The target is an immunity protein 63 domain-containing protein from Myroides. Its binding site spans helices, strands and loops, with aromatic and other nonpolar side chains lying among charged ones, many of them acidic.

Target sequence: MPYLMEKDKEVELKIRNKIAQLVKKVEGVPEEFIPQLNVSNDFASPYIDIGFGGAVYLVVRERGVEYERTYYPEVDLLIKEVFKRIAFQLAVRDEAEQRKNEADYSFDKIEKLQLDYLNKFDLE

Starting binder, a three-helix minibinder of 63 residues: MTEEEIMAEIRALLEETKNEEVLKYWRQFFIQEGAIASDAGDLEALENVLENFRKLIEKKRAE

Modelled complex:
């Protein structure tokens, strides 16, 4: 039960608290848009992996294939990316709801909506 | 197109693209859209994923 296991829990708590505080700045963020911590999934949803010694990664896996494993040297850098992804999912949802032709995505609109949500989260 | 043919075309597009913004959209959006369509057995939806991925690639190449 070494000191390194306690650091993992300390980092985990810091991440959970920062996410909880920031997510409230936008009403109605679906829970499924928020990356889970230390819960591996195989459904292409990003999750947060806290490895040995408190190292923090953002991971995407699908059908046993790991498509992304990005290291973050600081919690605040991870949080920045997590909220870019939450804002992206909100933007994709909103564009899909406003779309008159279900087959025709507007990437310009998605990008504008994402920026608007990012400004609401006000990370910096 | 069959599901196998659609997936092969998507893989070919991914291998050809070097644009980091396209790869970001793939990881954050198109993987999940493709998985949803595939799990539902919805070939029309899966073909739509491919068409919009091609559109994204063209858009990002022009920028």
């Amino acid at each position: 039960m070494p000191y390194l296991m306690e650091k993992d829990k300390e980092v985990e708590l810091k991440i959970r608290n920062k996410i909880a505080q920031l997510v409230k700045k936008v009403e109605g963020v679906p829970e499924e848009f928020i990356p889970q911590l230390n819960v591996s999934n195989d459904f292409a949803s990003p999750y947060i992996d806290i490895g040995f010694g408190g190292a923090v990664y953002l991971v995407v896996r699908e059908r046993g294939v790991e498509y992304e494993r990005t290291y973050y040297p600081e919690v605040d850098l991870l949080i920045k990316e997590v909220f870019k992804r939450i804002a992206f999912q909100l933007a994709v949802r909103d564009e899909a709801e406003q779309r008159k032709n279900e087959a025709d995505y507007s990437f310009d609109k998605i990008e504008k909506l994402q920026l608007d949500y990012l400004n609401k989260f006000d990370l910096e | 197109m069959t599901e196998e043919e659609i997936m092969a075309e998507i893989r070919a597009l991914l291998e050809e693209t070097k644009n980091e913004e396209v790869l970001k959209y793939w990881r954050q959006f198109f993987i999940q859209e493709g998985a949803i369509a595939s799990d539902a057995g919805d070939l029309e939806a899966l073909e739509n994923v491919l068409e919009n991925f091609r559109k994204l690639i063209e858009k990002k190449r022009a920028e």

Every structure and binding outcome here is computed, and none is measured. At the start, binder helix 2 lies against target residues including A44, Y67, F88 and V92, while helix 3 runs along the target's stretch from A103 to E111. Each trial makes one or two substitutions in the incumbent, the best design so far, and is compared with it.

A quick check on I31L with Q32K: gain, loss, or wash?

A predicted wash, so the starting design remains the incumbent. Both positions are on binder helix 2. Leucine sits against the target's A44, E62 and Y67 just as isoleucine does, and lysine takes over glutamine's hydrogen bond to target S45. The unchanged contacts fit the unchanged outcome, though opposing effects could also be cancelling.

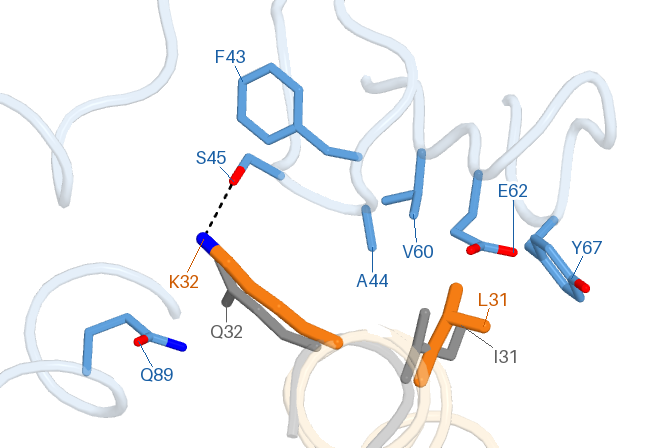
I31L and Q32K, with old side chains in gray, new ones in orange, and target residues including A44, S45, E62 and Y67 in blue. Throughout, dashed lines are the polar contacts of just the one model drawn; some don't hold up in repeat predictions, and the text doesn't count them.

Does F29Y together with Q32G weaken or strengthen the binder's grip?

It greatly weakens the predicted grip. In the incumbent, F29 nestles among the target's F88, V92 and Y105, and Q32 hydrogen-bonds to target S45. The variant cannot be placed reliably. A hydroxyl may be unwelcome in that nonpolar patch, and glycine both removes a side chain and tends to loosen a helix, but this trial cannot divide the blame.

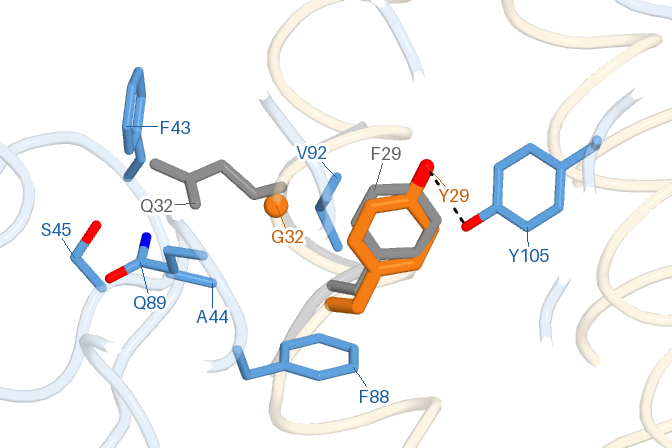
F29Y and Q32G, shown with target S45, F88, V92 and Y105.

Should I31Y be carried forward?

No; it is predicted to undermine binding. The binder's I31 fits against target A44, E62 and Y67, whereas the tyrosine variant has no dependable bound arrangement. A plausible reading is that a long, rigid ring is too much for a space that holds an aliphatic side chain.

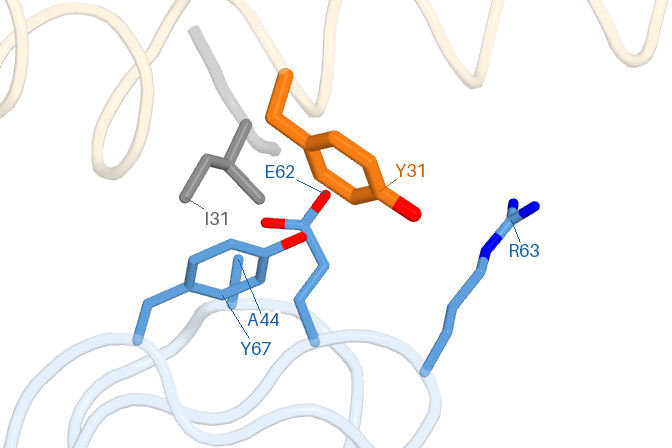
I31Y beside target A44, E62, R63 and Y67.

Does the Q28S variant retain less affinity than the incumbent?

Yes, it is expected to retain less. Q28, on binder helix 2, leans on the target's R85 and F88 and has a backbone hydrogen bond with target Q89. Serine may be too short to cover that surface, although the variant's position is too uncertain to show it.

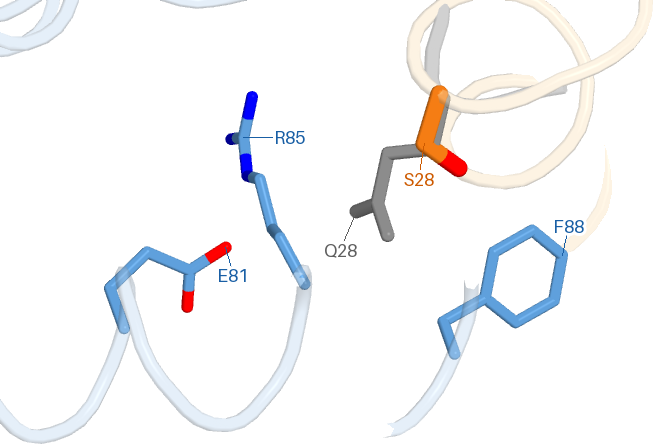
Q28S with target E81, R85 and F88.

Does pairing F29Y with I31L do anything to binding at all?

Yes, it weakens modelled binding. The original binder residues touch two target patches, F29 at F88, V92 and Y105, and I31 at A44, E62 and Y67. No trustworthy contacts emerge for their replacements. Suspicion falls on tyrosine, since I31L also appears in a neutral pair, but neither substitution is tested alone.

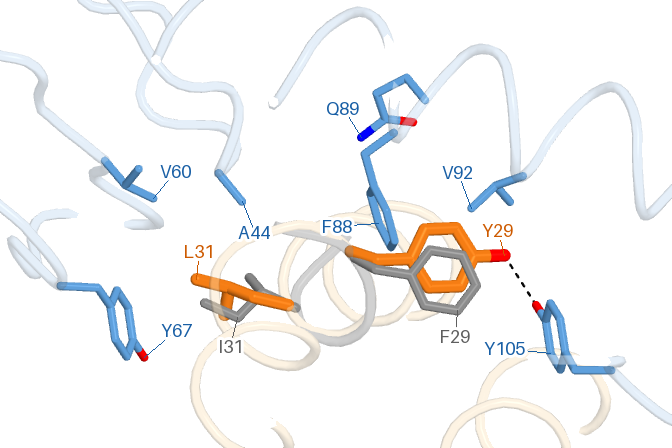
F29Y and I31L amid target A44, Y67, F88, V92 and Y105.

Is I31V a gain, a loss, or a wash?

A predicted loss. Valine keeps isoleucine's branching but is a carbon shorter, so it may not reach the target's A44, E62 and Y67 as well. The model settles on no clear placement to confirm this. Taken with the tyrosine result, it suggests that binder position 31 prefers a nonpolar side chain of middling size.

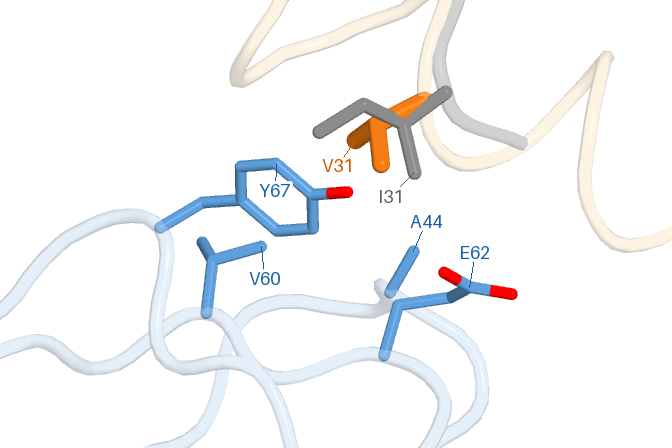
I31V next to target A44, V60, E62 and Y67.

Would N48Q weaken or strengthen the hold on the target?

It weakens the computed hold. N48, on binder helix 3, rests against A103 in a target loop. Glutamine offers the same amide one carbon farther out, which may overshoot a close fit. That remains an inference, because the way this variant docks is unresolved.

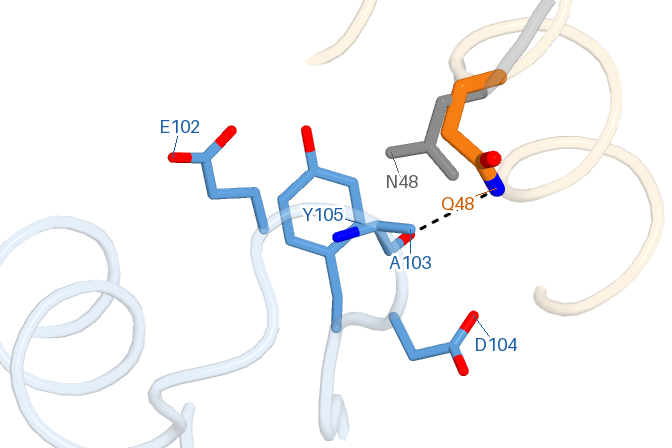
N48Q by target E102, A103, D104 and Y105.

Does K55W belong in the design?

No; it is predicted to undermine binding severely. K55, on binder helix 3, forms a salt bridge with target D104. Tryptophan cannot supply the positive charge and brings a bulky ring system, and either change could explain why the variant finds no convincing position on the target.

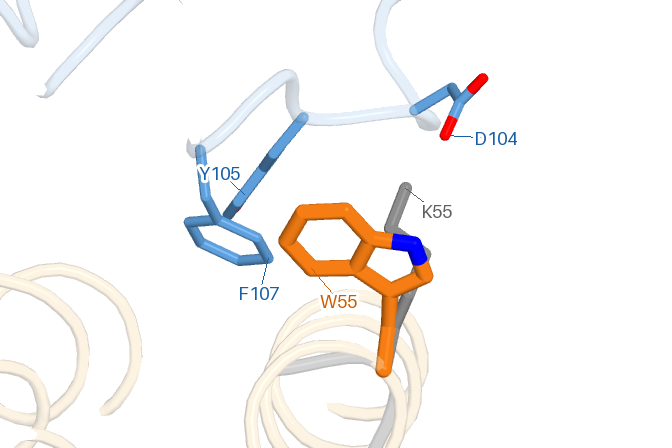
K55W, with the variant laid onto the earlier design's pose, near target D104, Y105 and F107.

Does the Q32R variant have less affinity than the incumbent?

No, it is predicted to have far more, and it becomes the incumbent. Glutamine hydrogen-bonds to target S45, while arginine only grazes S45 and Q89. Elsewhere, the binder's N48 gains a hydrogen bond to the backbone of target A103. These contacts hardly explain so large a gain. Added positive charge may suit an acidic site, but lysine brings no benefit in its pairing with I31L, so charge alone is a doubtful explanation.

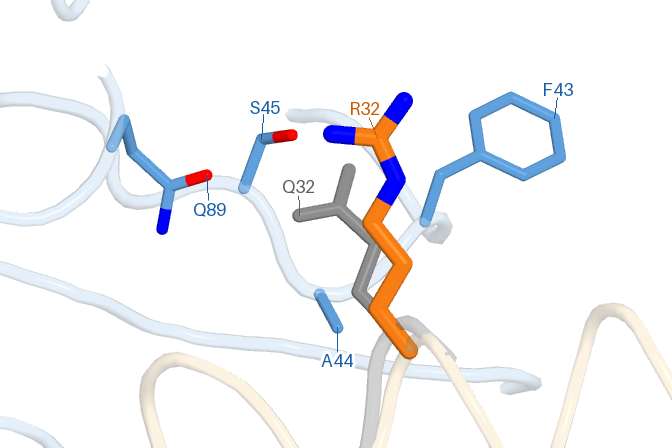
Q32R with target F43, A44, S45 and Q89.

Does K59Q make any difference to binding?

Yes, it sharply weakens predicted binding. K59, on binder helix 3, does two jobs, lying against target F107 and forming a salt bridge with D108. Glutamine keeps only a hydrogen bond to D108. The binder's E33 gains a hydrogen bond to target Y105, but its F30 loses contact with that ring and its Q28 loses the bond to target Q89. Lysine's long hydrocarbon stem and charged tip probably both matter.

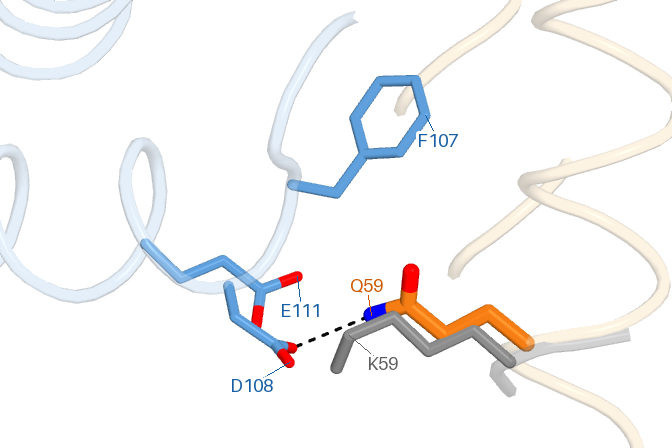
K59Q alongside target F107, D108 and E111.

A quick check on I31L with L56V: gain, loss, or wash?

A large predicted loss. Both residues keep their target partners: A44, E62 and Y67 for position 31, and F107 for position 56 on helix 3. The binder's F30 leaves target Y105, while other contacts appear, including a hydrogen bond from binder R32 to target S45. The contacts do not account for the loss. Valine is shorter and less comfortable in a helix than leucine, which makes L56V a suspect, though an unproven one.

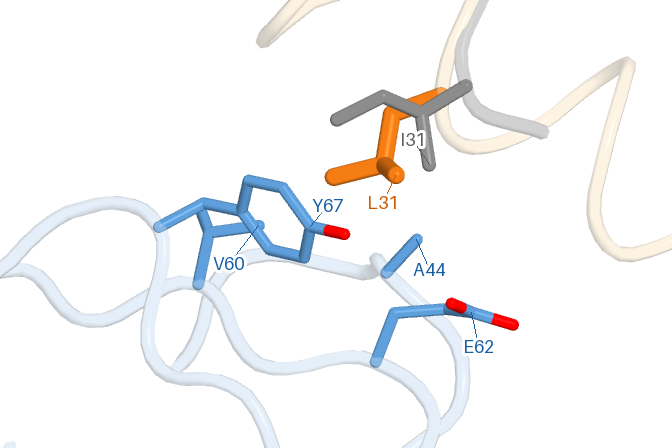
I31L among target A44, V60, E62 and Y67.

Does R32P loosen or tighten the binder's grip?

It loosens the modelled grip a great deal. Arginine makes only glancing contact with target S45 and Q89, yet with proline the complex has no reliable geometry. Proline lacks the backbone hydrogen that a helix needs, so it may distort helix 2 and unsettle the neighbouring interface residues.

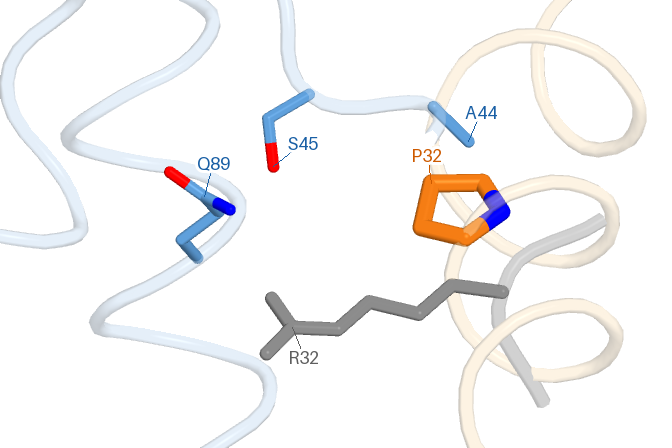
R32P near target A44, S45 and Q89.

Should F29L be carried forward?

Yes; it is predicted to boost binding greatly, and it joins Q32R in the new incumbent. Leucine meets the same target residues as phenylalanine, F88, V92 and Y105, but the binder shifts. On its helix 1, R11 now forms a salt bridge with target E62 and L14 reaches target Y67, while on helix 2, K24 pairs with target E81. In exchange, binder Y25 gives up target F107 and E111, and binder R27 loses its salt bridge to target E68. The smaller, fully nonpolar side chain may let the whole binder seat more favorably.

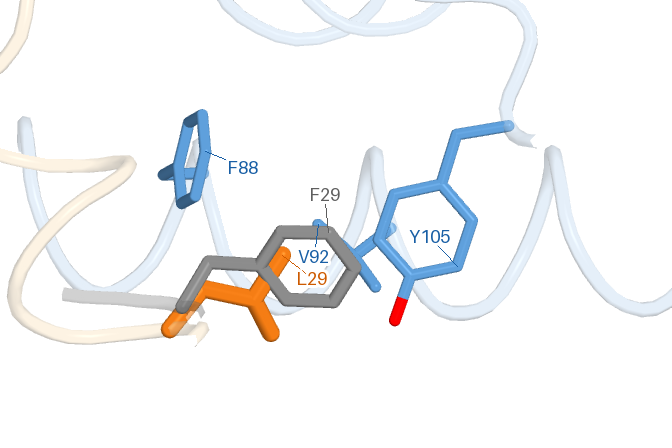
F29L with target F88, V92 and Y105.

Does the E63Y variant retain less affinity than the incumbent?

Yes, far less by prediction. E63, the binder's last residue, lies close to the like-charged target D108, so removing its charge might look helpful. Tyrosine, however, finds no lasting partner on the target, and binder R32 loses contact with target A44. These small changes leave the size of the drop unexplained.

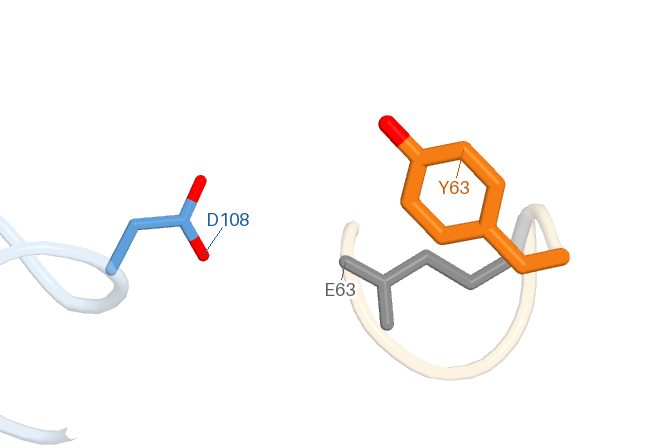
E63Y and target D108.

Does K24N do anything to binding at all?

Yes, it weakens computed binding by a wide margin. The binder's K24 forms a salt bridge with target E81, despite the positive R85 nearby, whereas the short, neutral asparagine merely brushes R85. The binder shifts, making some new helix 2 contacts but losing the helix 1 links to target E62 and Y67 and the hydrogen bond from its Y25 to target E81. The lysine may help hold the orientation that brings helix 1 into play.

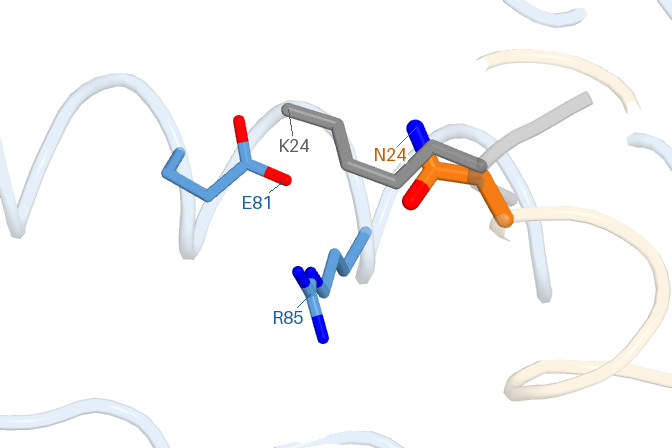
K24N beside target E81 and R85.

K24Y combined with E63Y: gain, loss, or wash?

A heavy loss in the prediction. Binder Y24 spreads over target K84, R85 and F88 in place of the salt bridge to E81, and Y63 again lacks a stable contact. Binder R27 regains its bridge to target E68, but the bridge from binder R11 to target E62 goes, as does packing against target A44 and P46. Since E63Y alone is already very costly, the effect of K24Y is unclear, except that it does not rescue the pair.

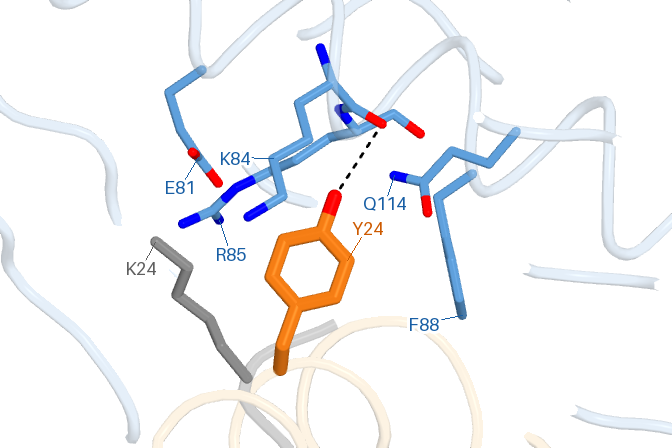
K24Y with target E81, K84, R85, F88 and Q114.

Does L14V together with I31L weaken or strengthen the grip?

It strengthens the predicted grip, and both substitutions enter the incumbent. Valine on helix 1 still touches target Y67, and leucine on helix 2 still meets A44, E62 and Y67. Around them, binder Q28 trades a hydrogen bond to target R85 for one to the backbone of A44 and gains contact with V60. Binder E33 bonds to target Y105 as binder L29 leaves it, and binder S38 loses its bond to target R63. The two new side chains may fit better around the target ring they share, but neither can be credited separately.

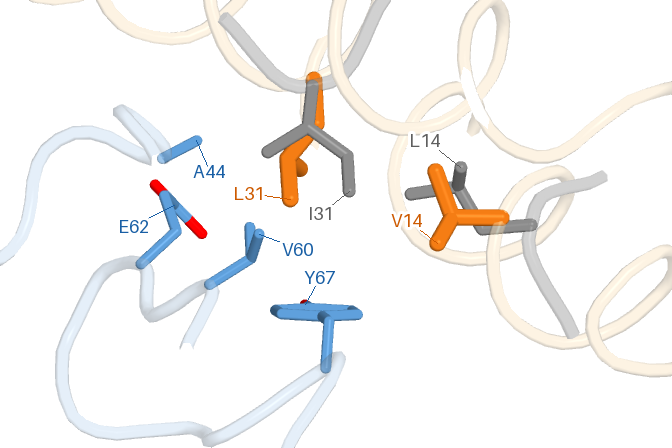
L14V and I31L with target A44, V60, E62 and Y67.

Does A35L belong in the design?

No; it is expected to undermine binding badly. Alanine and leucine at this helix 2 position both touch target E62, but with leucine the binder shifts. Its R11 loses the salt bridge to E62 and its V14 leaves target Y67, while its Y25 returns to target F107 and E111 and its R27 to target E68. The extra bulk probably pushes helix 1 away from the target's strands.

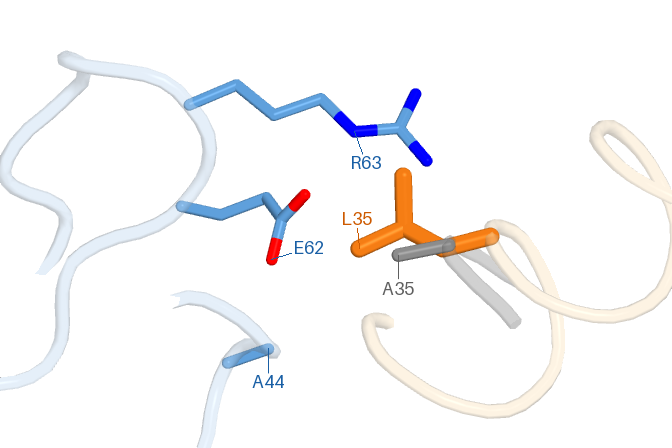
A35L next to target A44, E62 and R63.

The best design overall carries L14V, F29L, I31L and Q32R, and is predicted to bind far better than the start, with a confidently modelled interface.

Its sequence: MTEEEIMAEIRALVEETKNEEVLKYWRQLFLREGAIASDAGDLEALENVLENFRKLIEKKRAE

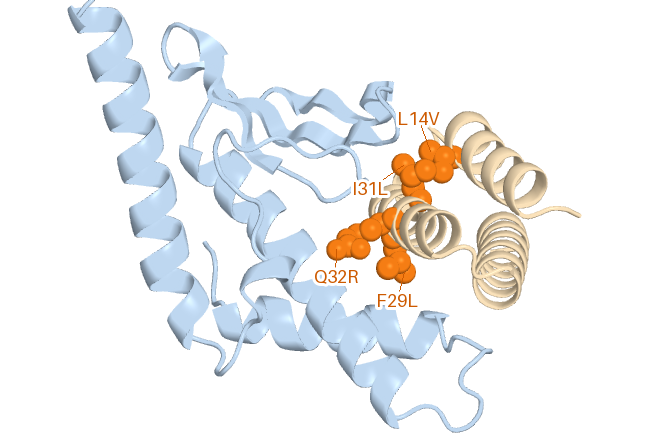
The whole final complex, with the target in pale blue, the binder in pale orange and the side chains that differ from the start as orange spheres.

What, then, does this target want from a binder?

The predictions favor medium-sized aliphatic side chains at the centre of helix 2: leucine at 29 against target F88 and V92, and leucine or isoleucine at 31 against target A44, E62 and Y67. Nearby, they prefer glutamine to serine at 28, arginine at 32 beside target A44 and S45, and a small alanine at 35. Valine at 14, on target Y67, is favored in company with leucine at 31. The binder's aromatic Y25, W26 and F30 also line the final interface, though no trial tests them.

Around this centre, the favored design sets positive residues against target acids: R11 with E62, K24 with E81, K55 with D104, K59 with D108 and K60 with E111. Single substitutions support the lysines at 24, 55 and 59. On helix 3, the short amides N48 and N52 hydrogen-bond to the target's loop backbone, and L56 covers target F107.

The predictions argue against removing those tested lysines, lengthening 48, putting proline at 32, adding bulk at 35, using valine at 31, or placing tyrosine at 31 or 63. Tyrosine at 29, glycine at 32 and valine at 56 are suspect from paired trials only. Because a substitution can keep its own partners while moving the rest of the binder, each is best judged across the whole modelled interface.